The target is large ribosomal subunit protein bL17: MRHGHGLRKLNRSSSHRLAMLQNMMNSLIEHEVIKTTLPKAKELRRVIEPMITLAKQDSVANRRLAFNRLRERASVTKLFNVLGPHFRLRPGGYTRILKMGFRVGDNAPMALVELVDRPGVATEENNSASAEQ

The starting design is an 86-residue minibinder: MTDDEFYDALAEEFGDEFIDFAEENGIDPDDFDFFLILVMLKGQGEDMEELAERFLEDDPEDDPYGEMYRLADELYDRFMAALAAQ

Modelled complex:
């Protein structure tokens, strides 16, 4: 209560941005690719890169910190069990942003955000590409 | 001290300082959990200046989140110095 005095001042209406980022992070972790506007893709990169870096060292504290941002246990589990180990030797740059033209209706600039060397895509390419061709 | 106890102590010790920093810099105070992640990365041996350059698309000096990396660097060092003095 008193030691959380500053945290008590949190403005829930200003947290709409963080809720959006939380949803995008969870989607990127689950699907390893998402489509969003270009500005949101850049915001997502700012927060997801430290998150994956954090996951390279699996500890209770790190899982708790990640849960505080992600709020989904399945996302935390995949982040630490799959993505962290997968990117352990890469010093950063776990995502790439591909420009995807403009959205119909409001003409917003669109982007695809994907994990580089995606574990699911790499596995799927090995298994499916040979079989389907 | 467990990592969990460390970050609880950091939040208790510096939560108000972060809120003041956030208000001064137009940063959402809800980013405190993100800030704690930066402090954890510093404790794991990451270079905050290098991470800021790598993770921020714009020049770290122009990105308001760049100051969060510098604050994380400073607060980690201050907290560790205070622990060593005990």
């Amino acid at each position: 209560m008193r030691h959380g005095h500053g945290l008590r001042k949190l403005n829930r209406s200003s947290s709409h941005r963080l809720a959006m980022l939380q949803n995008m992070m969870n989607s990127l972790i689950e699907h390893e690719v998402i489509k969003t506007t270009l500005p949101k893709a850049k915001e997502l990169r700012r927060v997801i890169e430290p998150m994956i870096t954090l996951a390279k060292q699996d500890s209770v504290a790190n899982r708790r910190l990640a849960f505080n941002r992600l709020r989904e246990r399945a996302s935390v589990t995949k982040l630490f069990n799959v993505l962290g180990p997968h990117f352990r030797l890469r010093p950063g740059g776990y995502t790439r942003i591909l420009k995807m033209g403009f959205r119909v209706g409001d003409n917003a600039p669109m982007a695809l955000v994907e994990l580089v060397d995606r574990p699911g895509v790499a596995t799927e390419e090995n298994n499916s590409a040979s079989a389907e061709q | 001290m467990t990592d969990d106890e460390f970050y609880d102590a950091l939040a208790e010790e510096f939560g108000d300082e972060f809120i003041d920093f956030a208000e001064e810099n137009g940063i959402d105070p809800d980013d405190f959990d993100f800030f704690l992640i930066l402090v954890m990365l510093k404790g794991q041996g990451e270079d905050m200046e290098e991470l800021a350059e790598r993770f921020l698309e714009d020049d770290p000096e122009d990105d308001p989140y760049g100051e969060m990396y510098r604050l994380a660097d400073e607060l980690y060092d201050r907290f560790m110095a205070a622990l060593a003095a005990q």

The site on the target is mostly helical. V47, P50, L54, A61 and L65 offer nonpolar surface, while R17, K42, R46, R64 and R69 supply positive charge. The binder lays its second helix on the nonpolar patch and meets the charges with acidic side chains.

Every structure and binding outcome here is computed, and none is measured. Each candidate is built from and compared with the template, the best design so far.

Our model suggests that D31N/D58V/D63E/G66Q severely hinders recognition of the target. In the template, binder loop residue D31 forms salt bridges with target R17 and R69, and D63 in helix 4 pairs with target R46. Asparagine removes one charge and glutamate repositions the other, while the other mutated positions have no stable contacts. No reliable pose emerges, so the cause stays open.

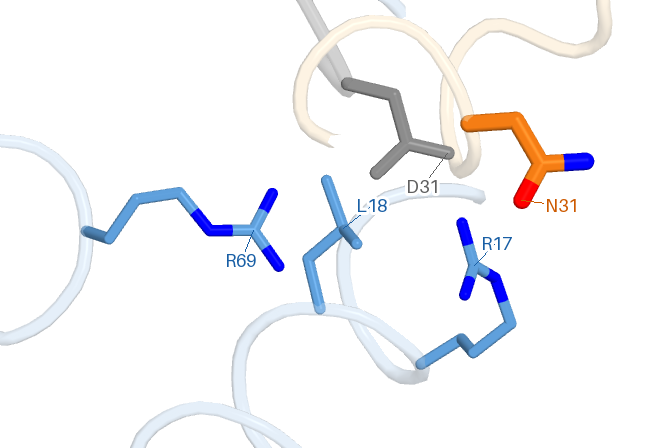
D31N near target R17, L18 and R69, with the old side chain gray, the new one orange and target residues blue. Each close-up shows one of several predicted models, with close polar atoms joined by dashes; the text follows the consensus of the predictions, so the two can differ.

Due to L41F/F55M, the predicted interaction is badly undermined. L41 in binder helix 2 rests against target P50, T53 and L54, and F55 in helix 3 against target E49 and P50. A rigid ring at 41 may crowd its neighbors, but the candidate's placement is too uncertain to confirm this.

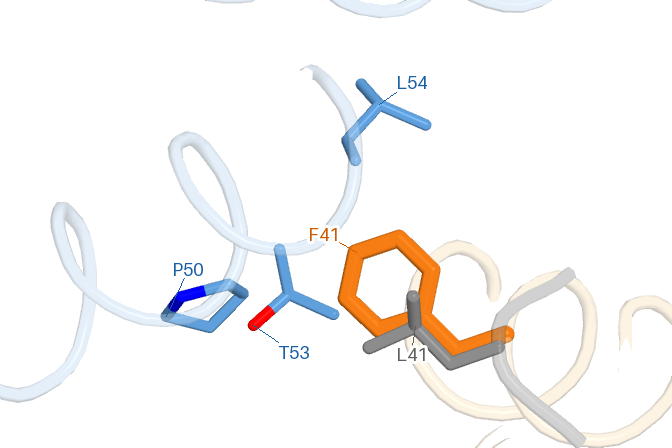
L41F beside target P50, T53 and L54.

Variant D3V/F55S has far higher predicted affinity and becomes the template. In binder helix 1, valine keeps aspartate's contact with target A61 and adds L65, matching nonpolar with nonpolar. Serine at 55 gives up target P50 but hydrogen-bonds to E49, which phenylalanine cannot do. The pose also shifts, adding backbone hydrogen bonds from binder D33 and Q44 to target R69 and Q57, respectively. Either mutation could drive the gain.

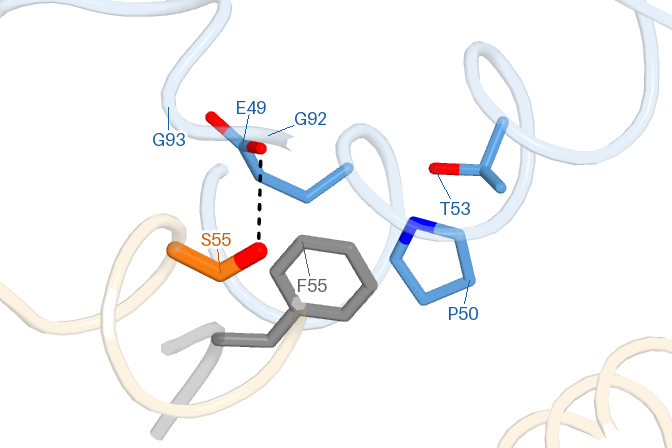
F55S among target E49, P50, T53, G92 and G93.

Our model suggests that M40I greatly hinders recognition. Both side chains reach target L65 from helix 2, but the binder shifts, and its D28 and D31 lose contacts with target R17. Isoleucine branches close to the backbone and may fit less easily than flexible methionine.

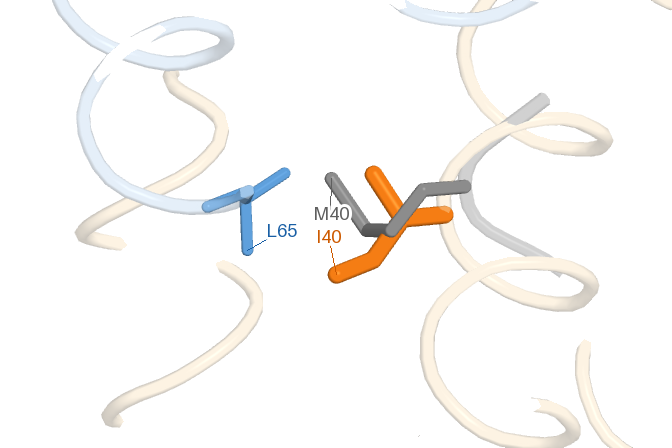
M40I beside target L65.

With D4S/D33M/E50D/L51I, the modelled interaction is sharply undermined. In the template, binder D33, E50 and L51 touch target R69, P91 and T53, respectively, while binder D4 grazes target R64 and N68. Removing two acids near arginines may weaken electrostatic attraction, though there is no dependable pose to check.

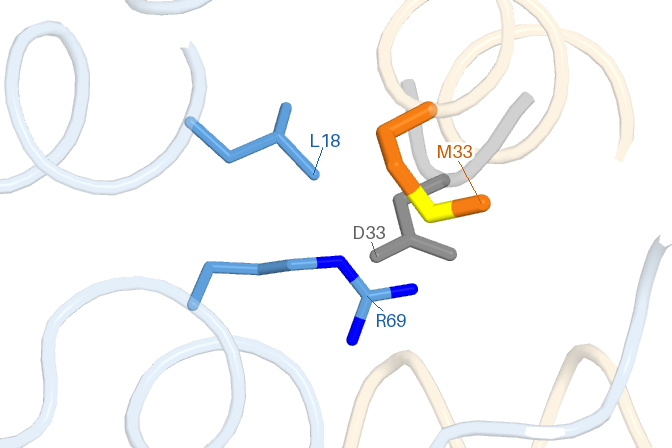
D33M near target L18 and R69.

Variant L38K has far lower predicted affinity and no well-defined placement. The original leucine in helix 2 lies against target P50. Lysine probably brings its charge onto a nonpolar surface that cannot compensate for the water it must shed.

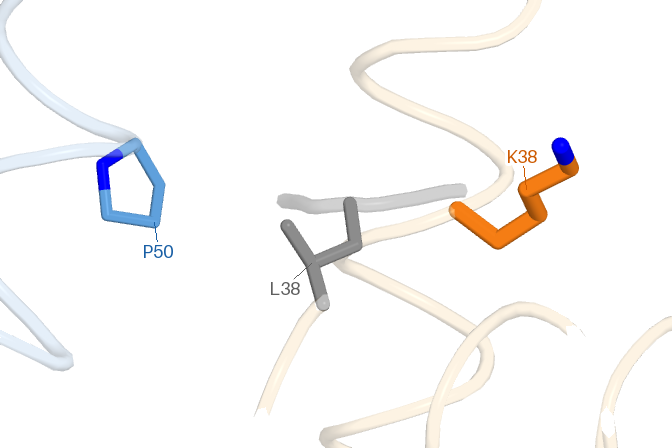
L38K beside target P50.

The model suggests that Q44E/E50K/R54Y/D58F strongly hinders recognition. Binder Q44 in helix 2 hydrogen-bonds to target N62 and, through its backbone, Q57; glutamate would remove its side-chain donor. Binder E50 and R54 lie against target P91, and binder D58 brushes target R45. Tyrosine at 54 should relieve repulsion from target R90, yet the combination yields no trustworthy complex.

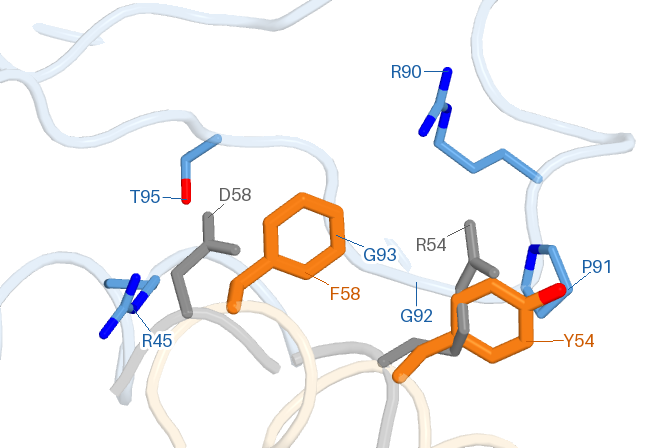
R54Y and D58F with target R45, R90, P91, G92, G93 and T95.

Due to Q44H/D59W, the computed interaction is heavily undermined, leaving the pose unresolved. Binder loop residue D59 forms salt bridges with target K42 and R45 that tryptophan cannot replace. Histidine at 44 may also miss the hydrogen bond to target N62.

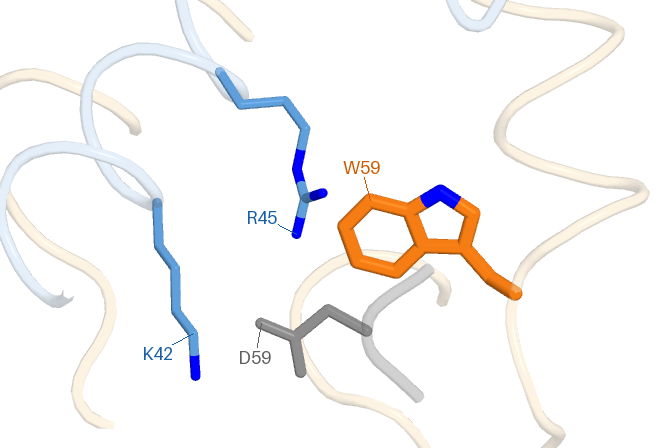
D59W near target K42 and R45.

Variant D4N/L38M/L41V/Q44T has much lower predicted affinity. It neutralizes an acid near target R64, reshapes two leucines that meet target P50, and shortens the side chain reaching target N62. Poorer packing along helix 2 is plausible, but the model cannot place this candidate reliably.

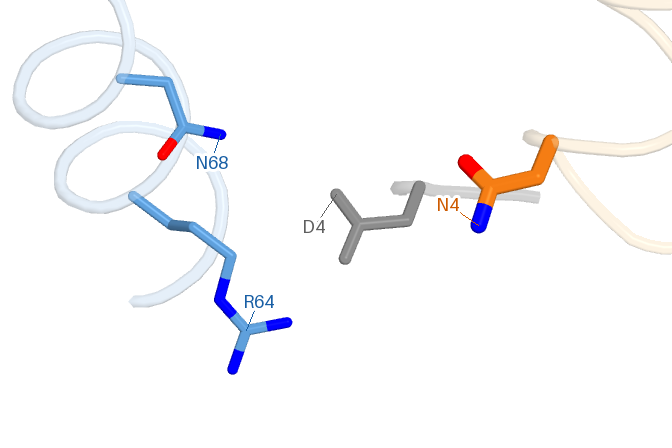
D4N near target R64 and N68.

Our model suggests that F34L enhances recognition, and it joins the template. Phenylalanine in helix 2 touches target V47, whereas leucine touches both V47 and P50. The smaller side chain appears to fit this patch better, even though binder S55 loses its hydrogen bond to target E49.

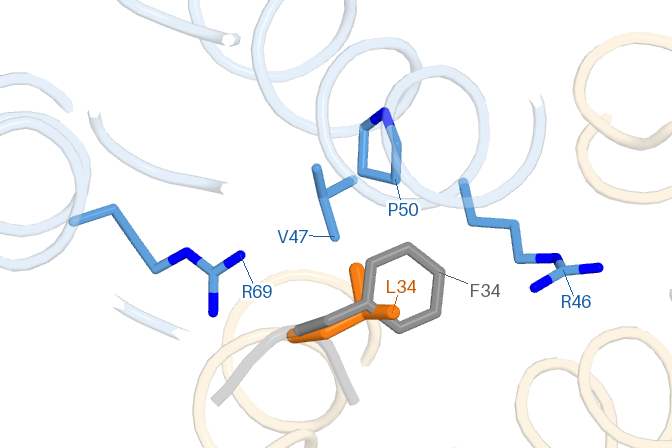
F34L among target R46, V47, P50 and R69.

With D28N/L51K/R54W/L56D, the predicted interaction is severely undermined, and no clear pose remains. Asparagine cannot keep binder D28's salt bridge to target R17, and lysine puts charge where binder L51 meets target T53. Tryptophan may disturb the fit of binder R54 along target P91 to G93, while binder L56 has little contact to lose. These effects cannot be separated.

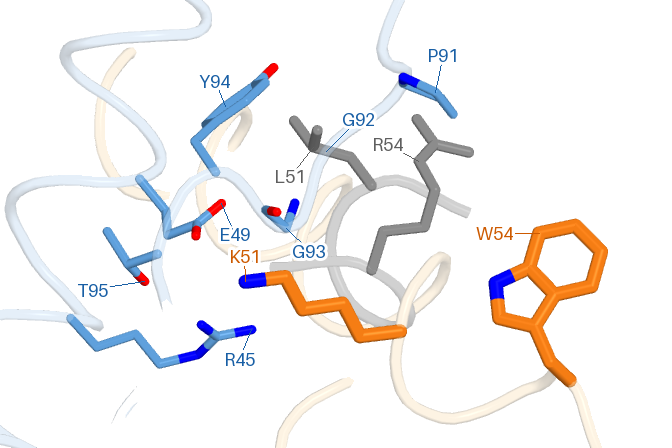
R54W and L51K with target R45, E49 and P91 through T95.

Variant V3A has lower predicted affinity than the template. Valine spans target A61, R64 and L65, while alanine only grazes A61. This single mutation suggests that position 3 needs enough nonpolar bulk to reach across the patch.

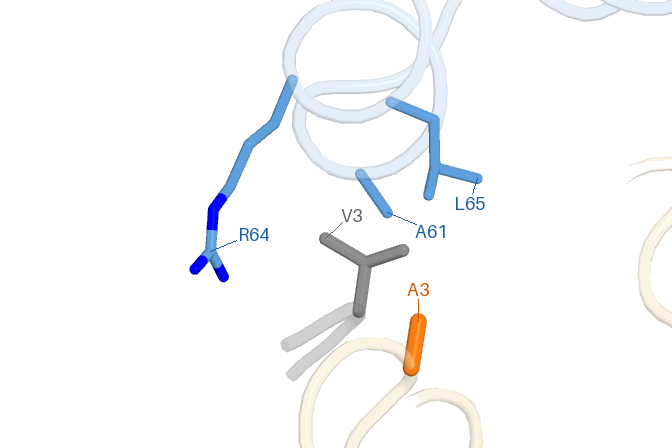
V3A beside target A61, R64 and L65.

The model suggests that I19F/E46Y/E57G/D63A enhances recognition, and all four mutations carry forward. In helix 1, position 19 goes from skimming target G6 to resting on L10. At loop position 46, tyrosine keeps glutamate's contact with target T53 and adds a hydrogen bond to its backbone. Glycine at 57 surrenders a salt bridge with target R45, and position 63 has no stable partner before or after. The new contacts may outweigh the loss, but no mutation is tested alone.

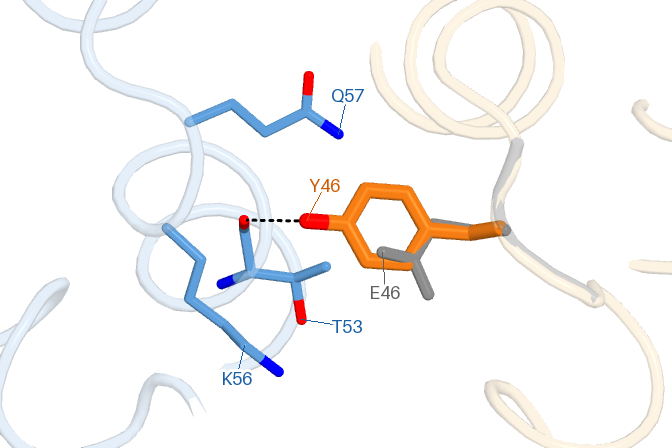
E46Y near target T53, K56 and Q57.

Due to A11E/D16H/F19Q/Y69K, the modelled interaction is greatly undermined. Binder E11 newly touches target H5 and L7, and binder Q19 keeps target L10 while bonding to the backbone of N11. Binder H16 and K69 have no lasting partners. However, the pose shifts and binder V3 leaves target R64 and L65, which may cost more than the new contacts provide.

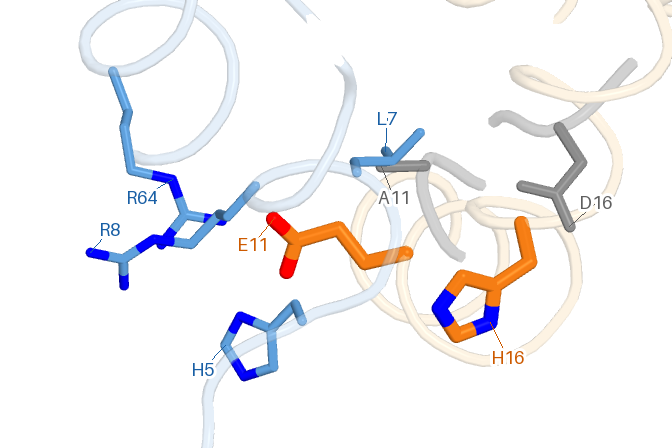
A11E and D16H with target H5, L7, R8 and R64.

Variant L36H has far lower predicted affinity. This helix 2 leucine has no stable target contact in the template, whereas histidine hydrogen-bonds to target R69. The binder moves, and its V3 and D4 lose their packing against target R64. The added bond seems to come at the expense of helix 1.

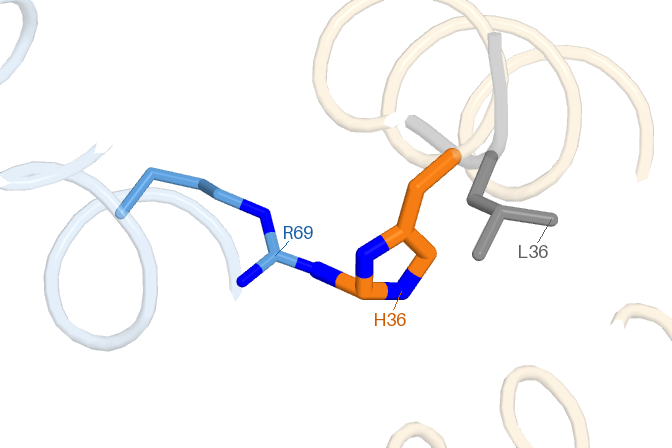
L36H beside target R69.

Our model suggests that D8E/A11E/F19A/L41K hinders recognition. Lysine at 41 bonds to the backbone of target T53 but loses leucine's contact with P50. Alanine at 19 trades target L10 for L7, and binder positions 8 and 11 make no steady contact. The shifted pose gains salt bridges to target R69 but again draws binder V3 off target R64 and L65, a possible reason for the decline.

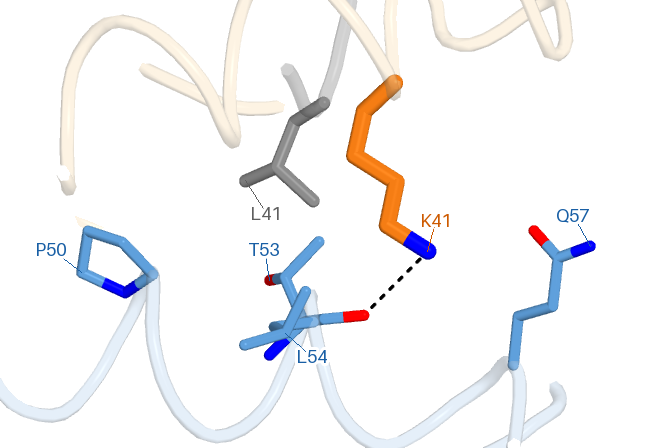
L41K among target P50, T53, L54 and Q57.

The best design overall carries D3V/I19F/F34L/E46Y/F55S/E57G/D63A. Its interface is confidently modelled, and it is predicted to bind far better than the start.

Its sequence is: MTVDEFYDALAEEFGDEFFDFAEENGIDPDDFDLFLILVMLKGQGYDMEELAERSLGDDPEDAPYGEMYRLADELYDRFMAALAAQ

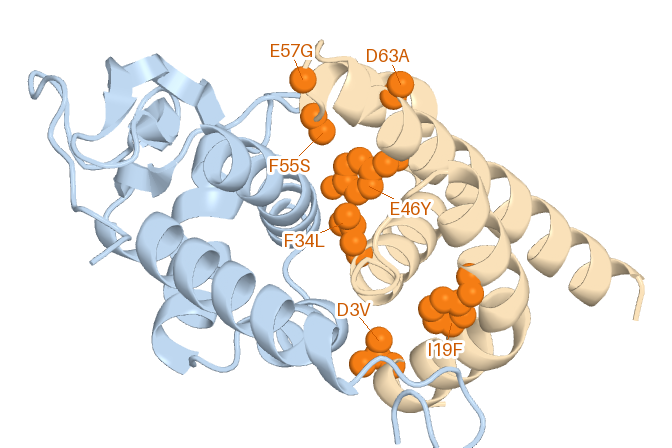
The final complex, with the target pale blue, the binder pale orange and side chains that differ from the start as orange spheres.

For this target, the predictions favor a nonpolar center of well-fitted side chains. Leucines at binder positions 34, 38 and 41 cover target V47, P50, T53 and L54, methionine at 40 meets target L65, and valine at 3 spans target A61, R64 and L65. Single mutations support the choices at 3, 34, 38 and 40. Phenylalanine at 19, tyrosine at 46 and serine at 55 are supported only in combinations.

Around that center, the favored design keeps binder Q44 bonded to target Q57 and N62, and binder R54 along target P91 to G93. Acids meet the basic rim: binder D4 pairs with target R64, D28 and D31 with target R17, D59 and E61 with target K42, and D62 with target R46. The predictions argue against charge in the leucine patch, a smaller side chain at 3, isoleucine at 40, and new polar contacts that pull helix 1 away from target R64 and L65.